Side-chain swaps in a minibinder against a lipocalin-like protein

The surface covered by the binder was a methionine-rich helical patch, flanked by strands and proline-bearing loops, with charged side chains around it. It belonged to a lipocalin-like domain-containing protein from Spirosomataceae. The 93-residue minibinder met it with a helix, several strands and their loops.

Target sequence: MKTMVLLVGLLGTLPGLSQSLVGTWKRTGTLINYQSGKTDDVQAMMTKSMPCTANITYEFTGNGLLKTKIPADCQQMMSAMAKLYADTRYSTSGNQITVVSPDPKLSPNSTYTYSVTGNTLIMTLTYADQPKMPNPTKAKTMVLTYQRQ

Starting binder sequence: EKVKKIILTAEYDDDDDDDFEVEIDIDDDDDIKPIMIIRFDDDENKLIITFTFYYDDDDDDDEDDIVEKFLRRAMNYLHLLNLDGDFDVVIED

Backbone model:
């Protein structure tokens, strides 16, 4: 009589090797879809107004930090904002990411549905799921698109 | 030529002792070239963002539509800066 050893436990869960969130990204899209049905493409407006912002990078670290690096040619305009981005943390649960800023009065904690497909990260804020999020313009969703660097 | 100011104010938590101010000339494609002033008021612990919009009132739009457009534009810049908090809004001529 042979004892059958099930080796299923050796396969373990695979980490998110299919394009993990961890890494360095640039934001290439910000779309606001309003409850009215209108859509604003906000990222193009920023890049035209402040072209150096196209080179801002966002690093999700393996230990739960979100690091925003403002390039030198944006520092004169953006130096005041650097303190607001310092010590930003993130956590994930399933297909959700929660971003926690050091000053929640200025940047409330926010939870996005996210996906990574190839070198593209898409984060979607659905305002109906975040009733404490201020929404004076009656947005329905905000969709952030990032490209891996 | 007419002017609208949209003044957005929020408290921020302590930890910064320095007043700070920067003025940014925004080159927007819609012939709307607002001036954005970002100011940290250390005495009152307030972040104050002022948008100054210049426009011509020989347009067919009424004033309420113009104000709504400018407020939406100002809020879009705040979203890009990750400033999604509960700002008090004051609109002035």
């Amino acid at each position: 009589m042979k004892t059958m050893v099930l080796l299923v436990g050796l396969l373990g869960t695979l980490p998110g090797l299919s394009q993990s969130l961890v890494g360095t990204w640039k934001r290439t899209g910000t779309l606001i879809n309003y409850q009215s049905g209108k859509t604003d493409d906000v990222q193009a407006m920023m890049t035209k107004s402040m072209p150096c912002t196209a080179n801002i990078t966002y690093e999700f670290t393996g230990n739960g930090l979100l690091k925003t690096k403002i390039p030198a040619d944006c520092q004169q305009m953006m130096s005041a904002m650097a303190k607001l981005y310092a010590d930003t943390r993130y956590s994930t649960s399933g297909n959700q990411i929660t971003v926690v800023s050091p000053d929640p009065k200025l940047s409330p904690n926010s939870t996005y549905t996210y996906s990574v497909t190839g070198n593209t990260l898409i984060m979607t804020l659905t305002y109906a799921d975040q009733p404490k999020m201020p929404n004076p313009t009656k947005a329905k969703t905000m969709v952030l698109t990032y490209q891996r660097q | 030529e007419k002017v609208k100011k949209i003044i957005l104010t929020a408290e921020y938590d302590d930890d910064d002792d320095d007043d700070f101010e920067v003025e940014i000339d925004i080159d927007d494609d819609d012939d709307i070239k607002p001036i954005m002033i970002i100011r940290f008021d250390d005495d009152e612990n307030k972040l104050i963002i002022t948008f100054t919009f210049y426009y011509d009132d020989d347009d067919d739009d009424d004033e309420d539509d113009i104000v709504e457009k400018f407020l939406r534009r100002a809020m879009n810049y705040l979203h890009l800066l990750n400033l999604d908090g509960d700002f008090d809004v004051v609109i002035e001529d």

All structures and binding effects described here were computed, not measured. Each step was compared with the working design, the best binder up to that point.

The first step changed binder leucine 81 to asparagine and leucine 83 to lysine. These leucines had rested on the target's Met46 and Met81, respectively. The variant was a far poorer predicted binder. It could not be placed reliably on the target, perhaps because polar groups now faced the greasy methionines, though neither swap was tested alone.

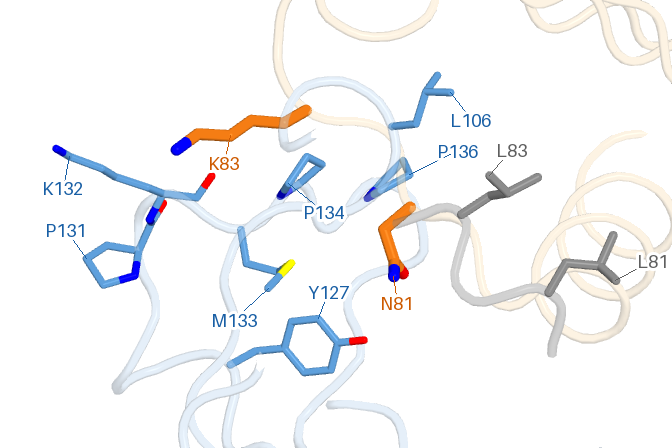
Leucine 81 to asparagine and leucine 83 to lysine, laid onto the earlier pose near target Leu106, Tyr127 and Pro134, with old side chains gray, new ones orange and target residues blue. Here and below, any dashes link polar atoms that lie close in one sampled model; the description keeps to bonds found in a majority of the models.

Next came aspartate 29 to glutamate, arginine 72 to methionine, leucine 83 to serine and glycine 85 to phenylalanine. The old residues had met target Lys48, Asp40, Met81 and Leu106, in that order. The combination underperformed in silico. Phe85 packed against target Met81 and Leu84, but Ser83 made no lasting contact and the salt bridges to Lys48 and Asp40 disappeared, losses that probably outweighed the gain.

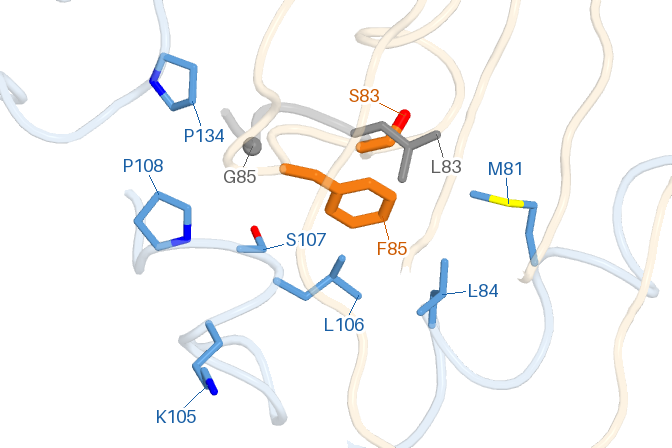
Glycine 85 to phenylalanine and leucine 83 to serine, with target Met81, Leu84 and Leu106.

Aspartate 29 to tyrosine replaced a loop residue that had paired with target Lys48. Predicted binding was about the same. The tyrosine lay against target Ala44 and Met45 and hydrogen-bonded to the Asp41 backbone, apparently an even trade, and the swap was not kept.

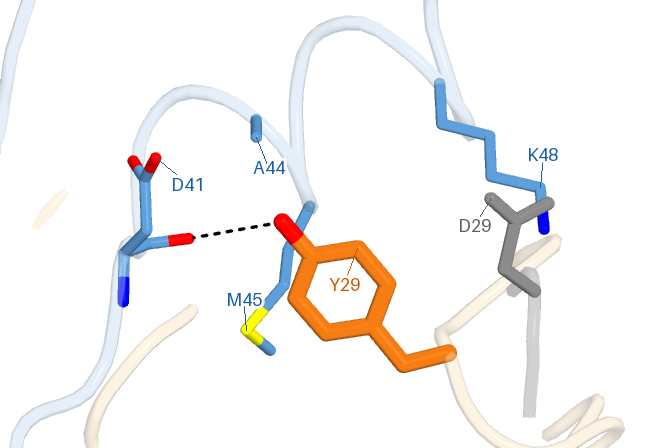
Aspartate 29 to tyrosine, with target Asp41, Ala44, Met45 and Lys48.

Aspartate 13 to arginine was paired with leucine 47 to methionine. The loop aspartate had formed a salt bridge with target Lys105, and the strand leucine had touched Leu106. This gave a poorer predicted binder. Arg13 put a positive charge beside that lysine, while Met47 only grazed the target, so either repulsion or looser packing could have been responsible.

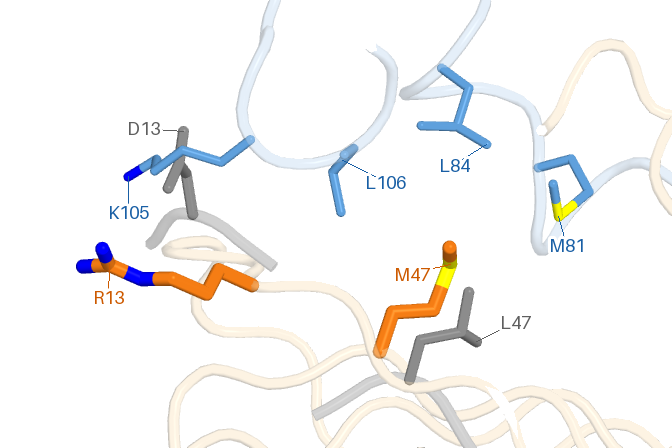
Aspartate 13 to arginine and leucine 47 to methionine near target Lys105 and Leu106, with the old binder laid onto the new pose.

The following step took tyrosine 77 to glutamine and asparagine 82 to leucine. From the helix, Tyr77 had covered target Met45 and hydrogen-bonded to Ser49, while Asn82 had a backbone hydrogen bond with target Ser107. The pair underperformed in silico. Leu82 reached target Tyr58 and Tyr85, but Gln77 merely brushed Met50, and the new packing seemingly did not repay the lost interactions.

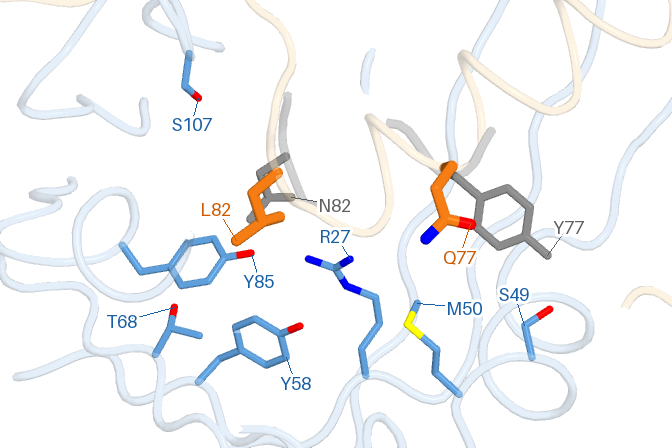
Asparagine 82 to leucine and tyrosine 77 to glutamine, with target Ser49, Tyr58, Tyr85 and Ser107.

Four swaps then came together: tyrosine 12 to phenylalanine, phenylalanine 20 to histidine, isoleucine 24 to valine and isoleucine 26 to glutamine. Their respective target partners had been Leu106, Ala80, Met50 and Ser49. The result was a much poorer predicted binder. Most contacts survived, although Gln26 scarcely reached Ser49, and they did not explain so large a drop.

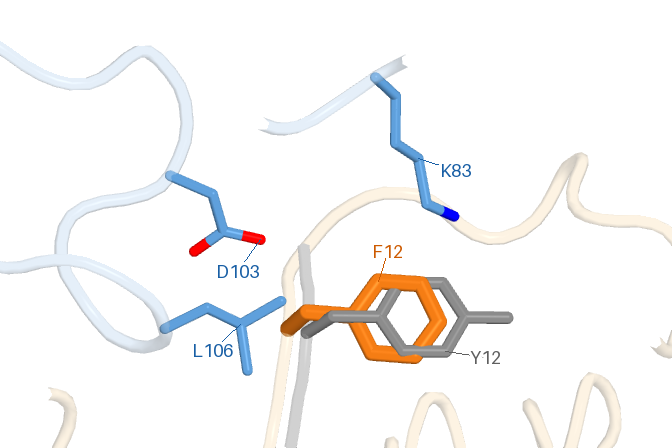
Tyrosine 12 to phenylalanine, with target Lys83, Asp103 and Leu106.

Leucine 47 to histidine altered only the strand residue lying against target Leu106. In silico, it underperformed by a wide margin. His47 hardly touched that leucine. As methionine had also fitted loosely here, the spot seemed to need leucine's shape as well as its nonpolar character.

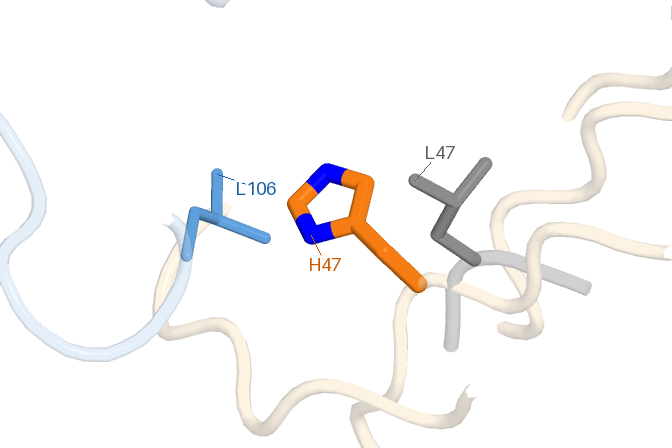
Leucine 47 to histidine, with target Leu106.

Aspartate 25 to leucine accompanied asparagine 76 to phenylalanine. Asp25 had been marginal to the interface, whereas Asn76, on the helix, had hydrogen-bonded to target Tyr34 and Asp40. The variant was a poorer predicted binder. Leu25 found no stable partner, and Phe76 lay against target Asp40, Val42 and Met45. Covering a carboxylate with a ring that could not hydrogen-bond was a plausible cost.

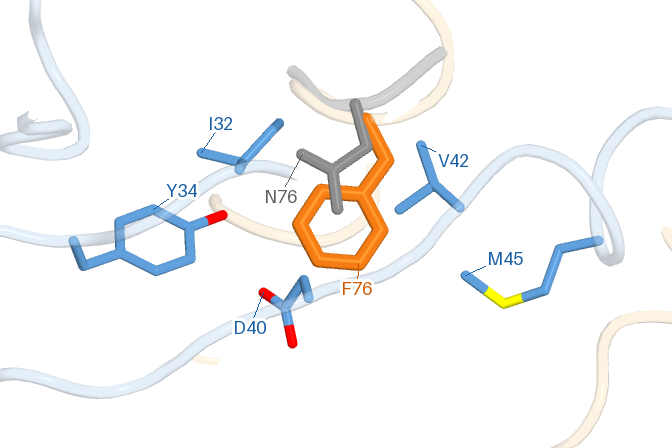
Asparagine 76 to phenylalanine, with target Tyr34, Asp40, Val42 and Met45.

Isoleucine 26 to valine shortened a loop side chain resting on target Ser49. The design performed much as before in silico. Valine held the same contact, suggesting that the extra carbon did little, and the working design retained isoleucine.

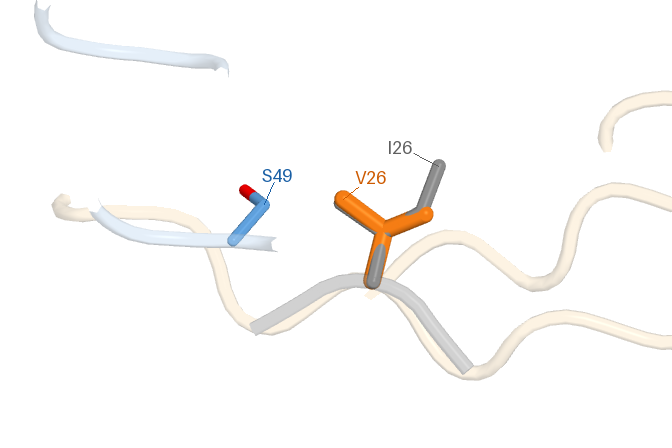
Isoleucine 26 to valine, with target Ser49.

Another step combined aspartate 13 to glutamate, aspartate 29 to proline, arginine 72 to isoleucine and histidine 79 to leucine. The first three had formed salt bridges with target Lys105, Lys48 and Asp40, and the histidine had touched Ile32 and Met142. Predicted binding was essentially unchanged, and the set was left behind. Ile72 settled on target Thr137 while the others made only glancing contact, which suggested that those salt bridges were dispensable.

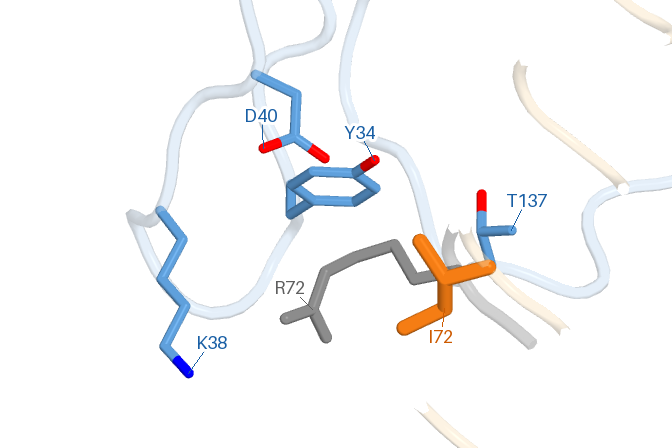
Arginine 72 to isoleucine, with target Tyr34, Lys38, Asp40 and Thr137.

Then came glutamate 11 to glutamine, aspartate 16 to histidine, leucine 80 to valine and phenylalanine 87 to leucine. The acids had paired with target Lys105 and Lys83, Leu80 had sat among target Thr30, Val42, Gln43 and Met46, and Phe87 had skimmed target Leu106. This set underperformed in silico. The salt bridges went, and Val80 reached only Val42 and Met46, so an underfilled pocket may have contributed.

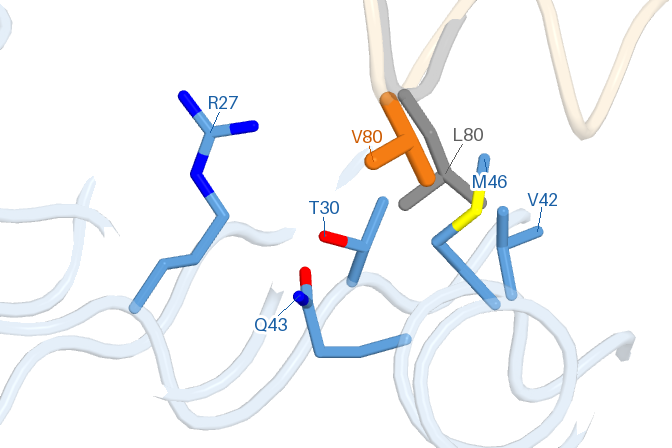
Leucine 80 to valine, with target Thr30, Val42, Gln43 and Met46.

Methionine 75 to phenylalanine changed a helix residue lying on target Pro136 and Thr137. It outperformed the starting binder in silico and became the working design. Phe75 kept the same partners, so the gain probably came from fit, a flat, rigid ring suiting a proline surface better than a flexible chain.

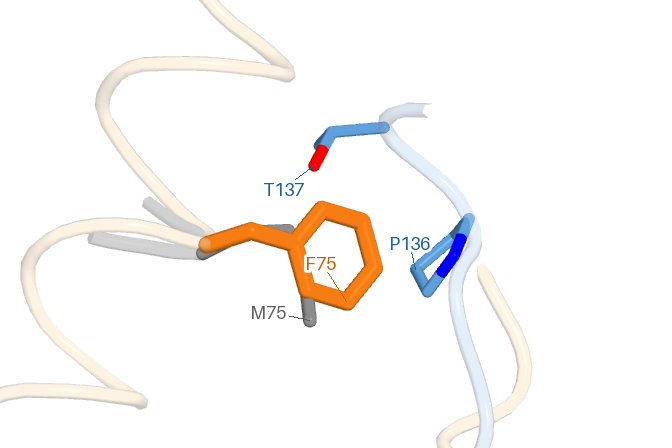
Methionine 75 to phenylalanine, with target Pro136 and Thr137.

On that background, histidine 79 to arginine was joined by leucine 80 to tryptophan. The histidine had lain on target Ile32 and Met142, and the leucine in the pocket by Val42 and Met46. The pair made a better predicted binder and was carried forward. Arg79 preserved the packing and added hydrogen bonds to target Tyr127, Asn135 and Thr137. Trp80 extended to target Arg27 and Thr53 and hydrogen-bonded to Gln43. Both plausibly helped by combining reach with a polar group, but their contributions could not be separated.

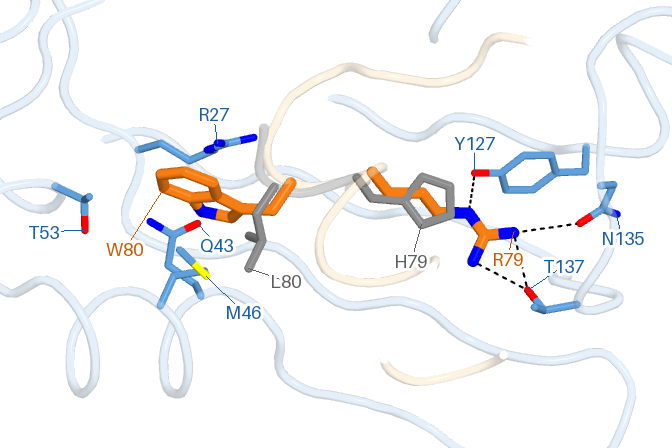
Leucine 80 to tryptophan and histidine 79 to arginine, with target Arg27, Gln43, Tyr127, Asn135 and Thr137.

Tyrosine 12 to leucine and leucine 83 to aspartate replaced loop residues that had touched target Leu106 and Met81, respectively. The variant underperformed heavily in silico. Leu12 still reached Leu106, but Asp83 had no persistent partner. A charge beside a hydrophobic patch was a likely penalty, although losing the tyrosine could also have mattered.

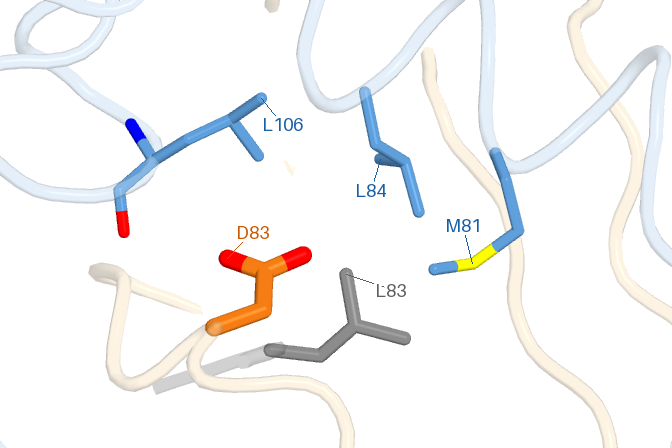
Leucine 83 to aspartate, with target Met81, Leu84 and Leu106.

The next step brought isoleucine 26 to leucine, aspartate 28 to serine, asparagine 76 to aspartate and aspartate 84 to serine. In order, the old residues had grazed target Ser49, touched Met45, hydrogen-bonded to Tyr34 and Asp40, and paired with the Leu106 backbone. This was a better predicted binder, and all four swaps were kept. Ser28 gained a backbone hydrogen bond with target Lys48, Ser84 preserved the backbone pairing, and Leu26 stayed peripheral. Asp76 held on to target Tyr34 but sat near the like charge of Asp40, so the contacts did not clearly account for the gain.

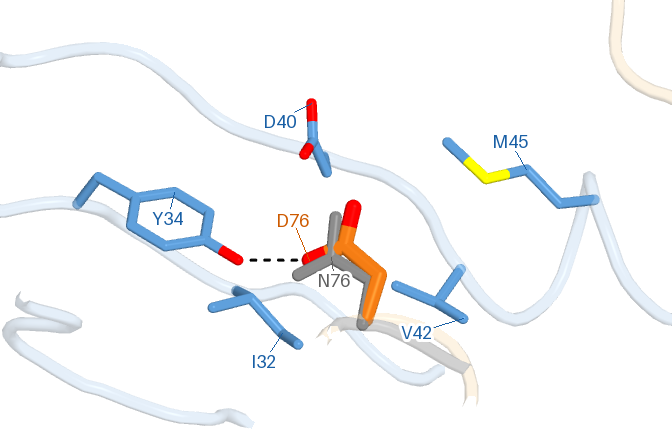
Asparagine 76 to aspartate, with target Tyr34, Asp40 and Val42.

Leucine 26 to phenylalanine was then combined with aspartate 29 to tyrosine, tryptophan 80 to aspartate and leucine 83 to glutamine. Both leucines had been in only light contact, Asp29 had paired with target Lys48, and Trp80 had filled its pocket. The variant underperformed in silico. Asp80 formed a salt bridge with target Arg27 and a hydrogen bond to Thr30, and the other new residues all found packing partners, but this probably could not replace the buried indole.

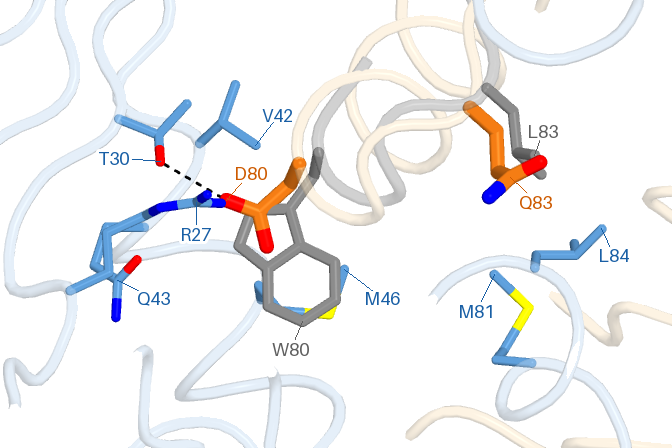
Tryptophan 80 to aspartate and leucine 83 to glutamine, with target Arg27, Thr30, Met46 and Met81.

The best design overall came from the fifteenth step and carried Leu26, Ser28, Phe75, Asp76, Arg79, Trp80 and Ser84. It was a far better predicted binder than the start, with a confidently modelled interface.

Final binder sequence: EKVKKIILTAEYDDDDDDDFEVEIDLDSDDDIKPIMIIRFDDDENKLIITFTFYYDDDDDDDEDDIVEKFLRRAFDYLRWLNLSGDFDVVIED

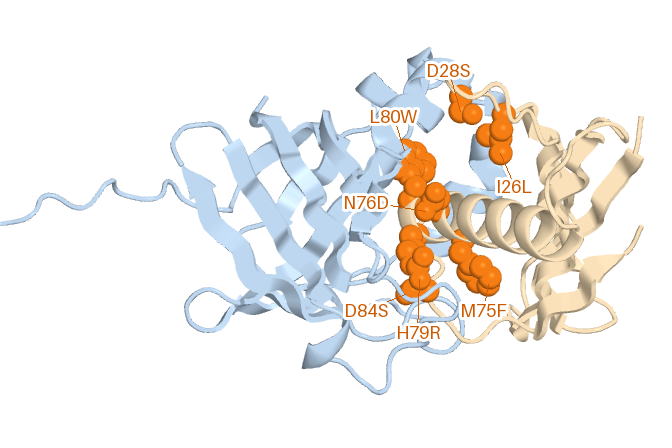
The whole final complex, with the target pale blue, the binder pale orange and side chains that differ from the start as orange spheres.

Taken together, the predictions favored a binder anchored by large side chains on its helix. Phenylalanine at 75, against target Pro136, was the only gain isolated by a single swap. Arginine at 79, hydrogen-bonding around target Tyr127 and Asn135, and tryptophan at 80, filling the pocket by target Val42 and Met46, were favored as a pair. With less certainty, so were a small polar residue at 76 and tyrosine at 77. Beyond the helix, the predictions favored leucine at 47 against target Leu106, whose backbone stayed paired with binder positions 84 and 85.

The clearest thing to avoid was histidine at binder position 47. Valine or aspartate at 80, polar or charged residues at 83, and replacements for Tyr12 appeared only in poorer predicted binders, though always alongside other swaps. Positions 26 and 29 tolerated some change, and the outlying salt bridges seemed to matter less than close packing backed by well-placed hydrogen bonds.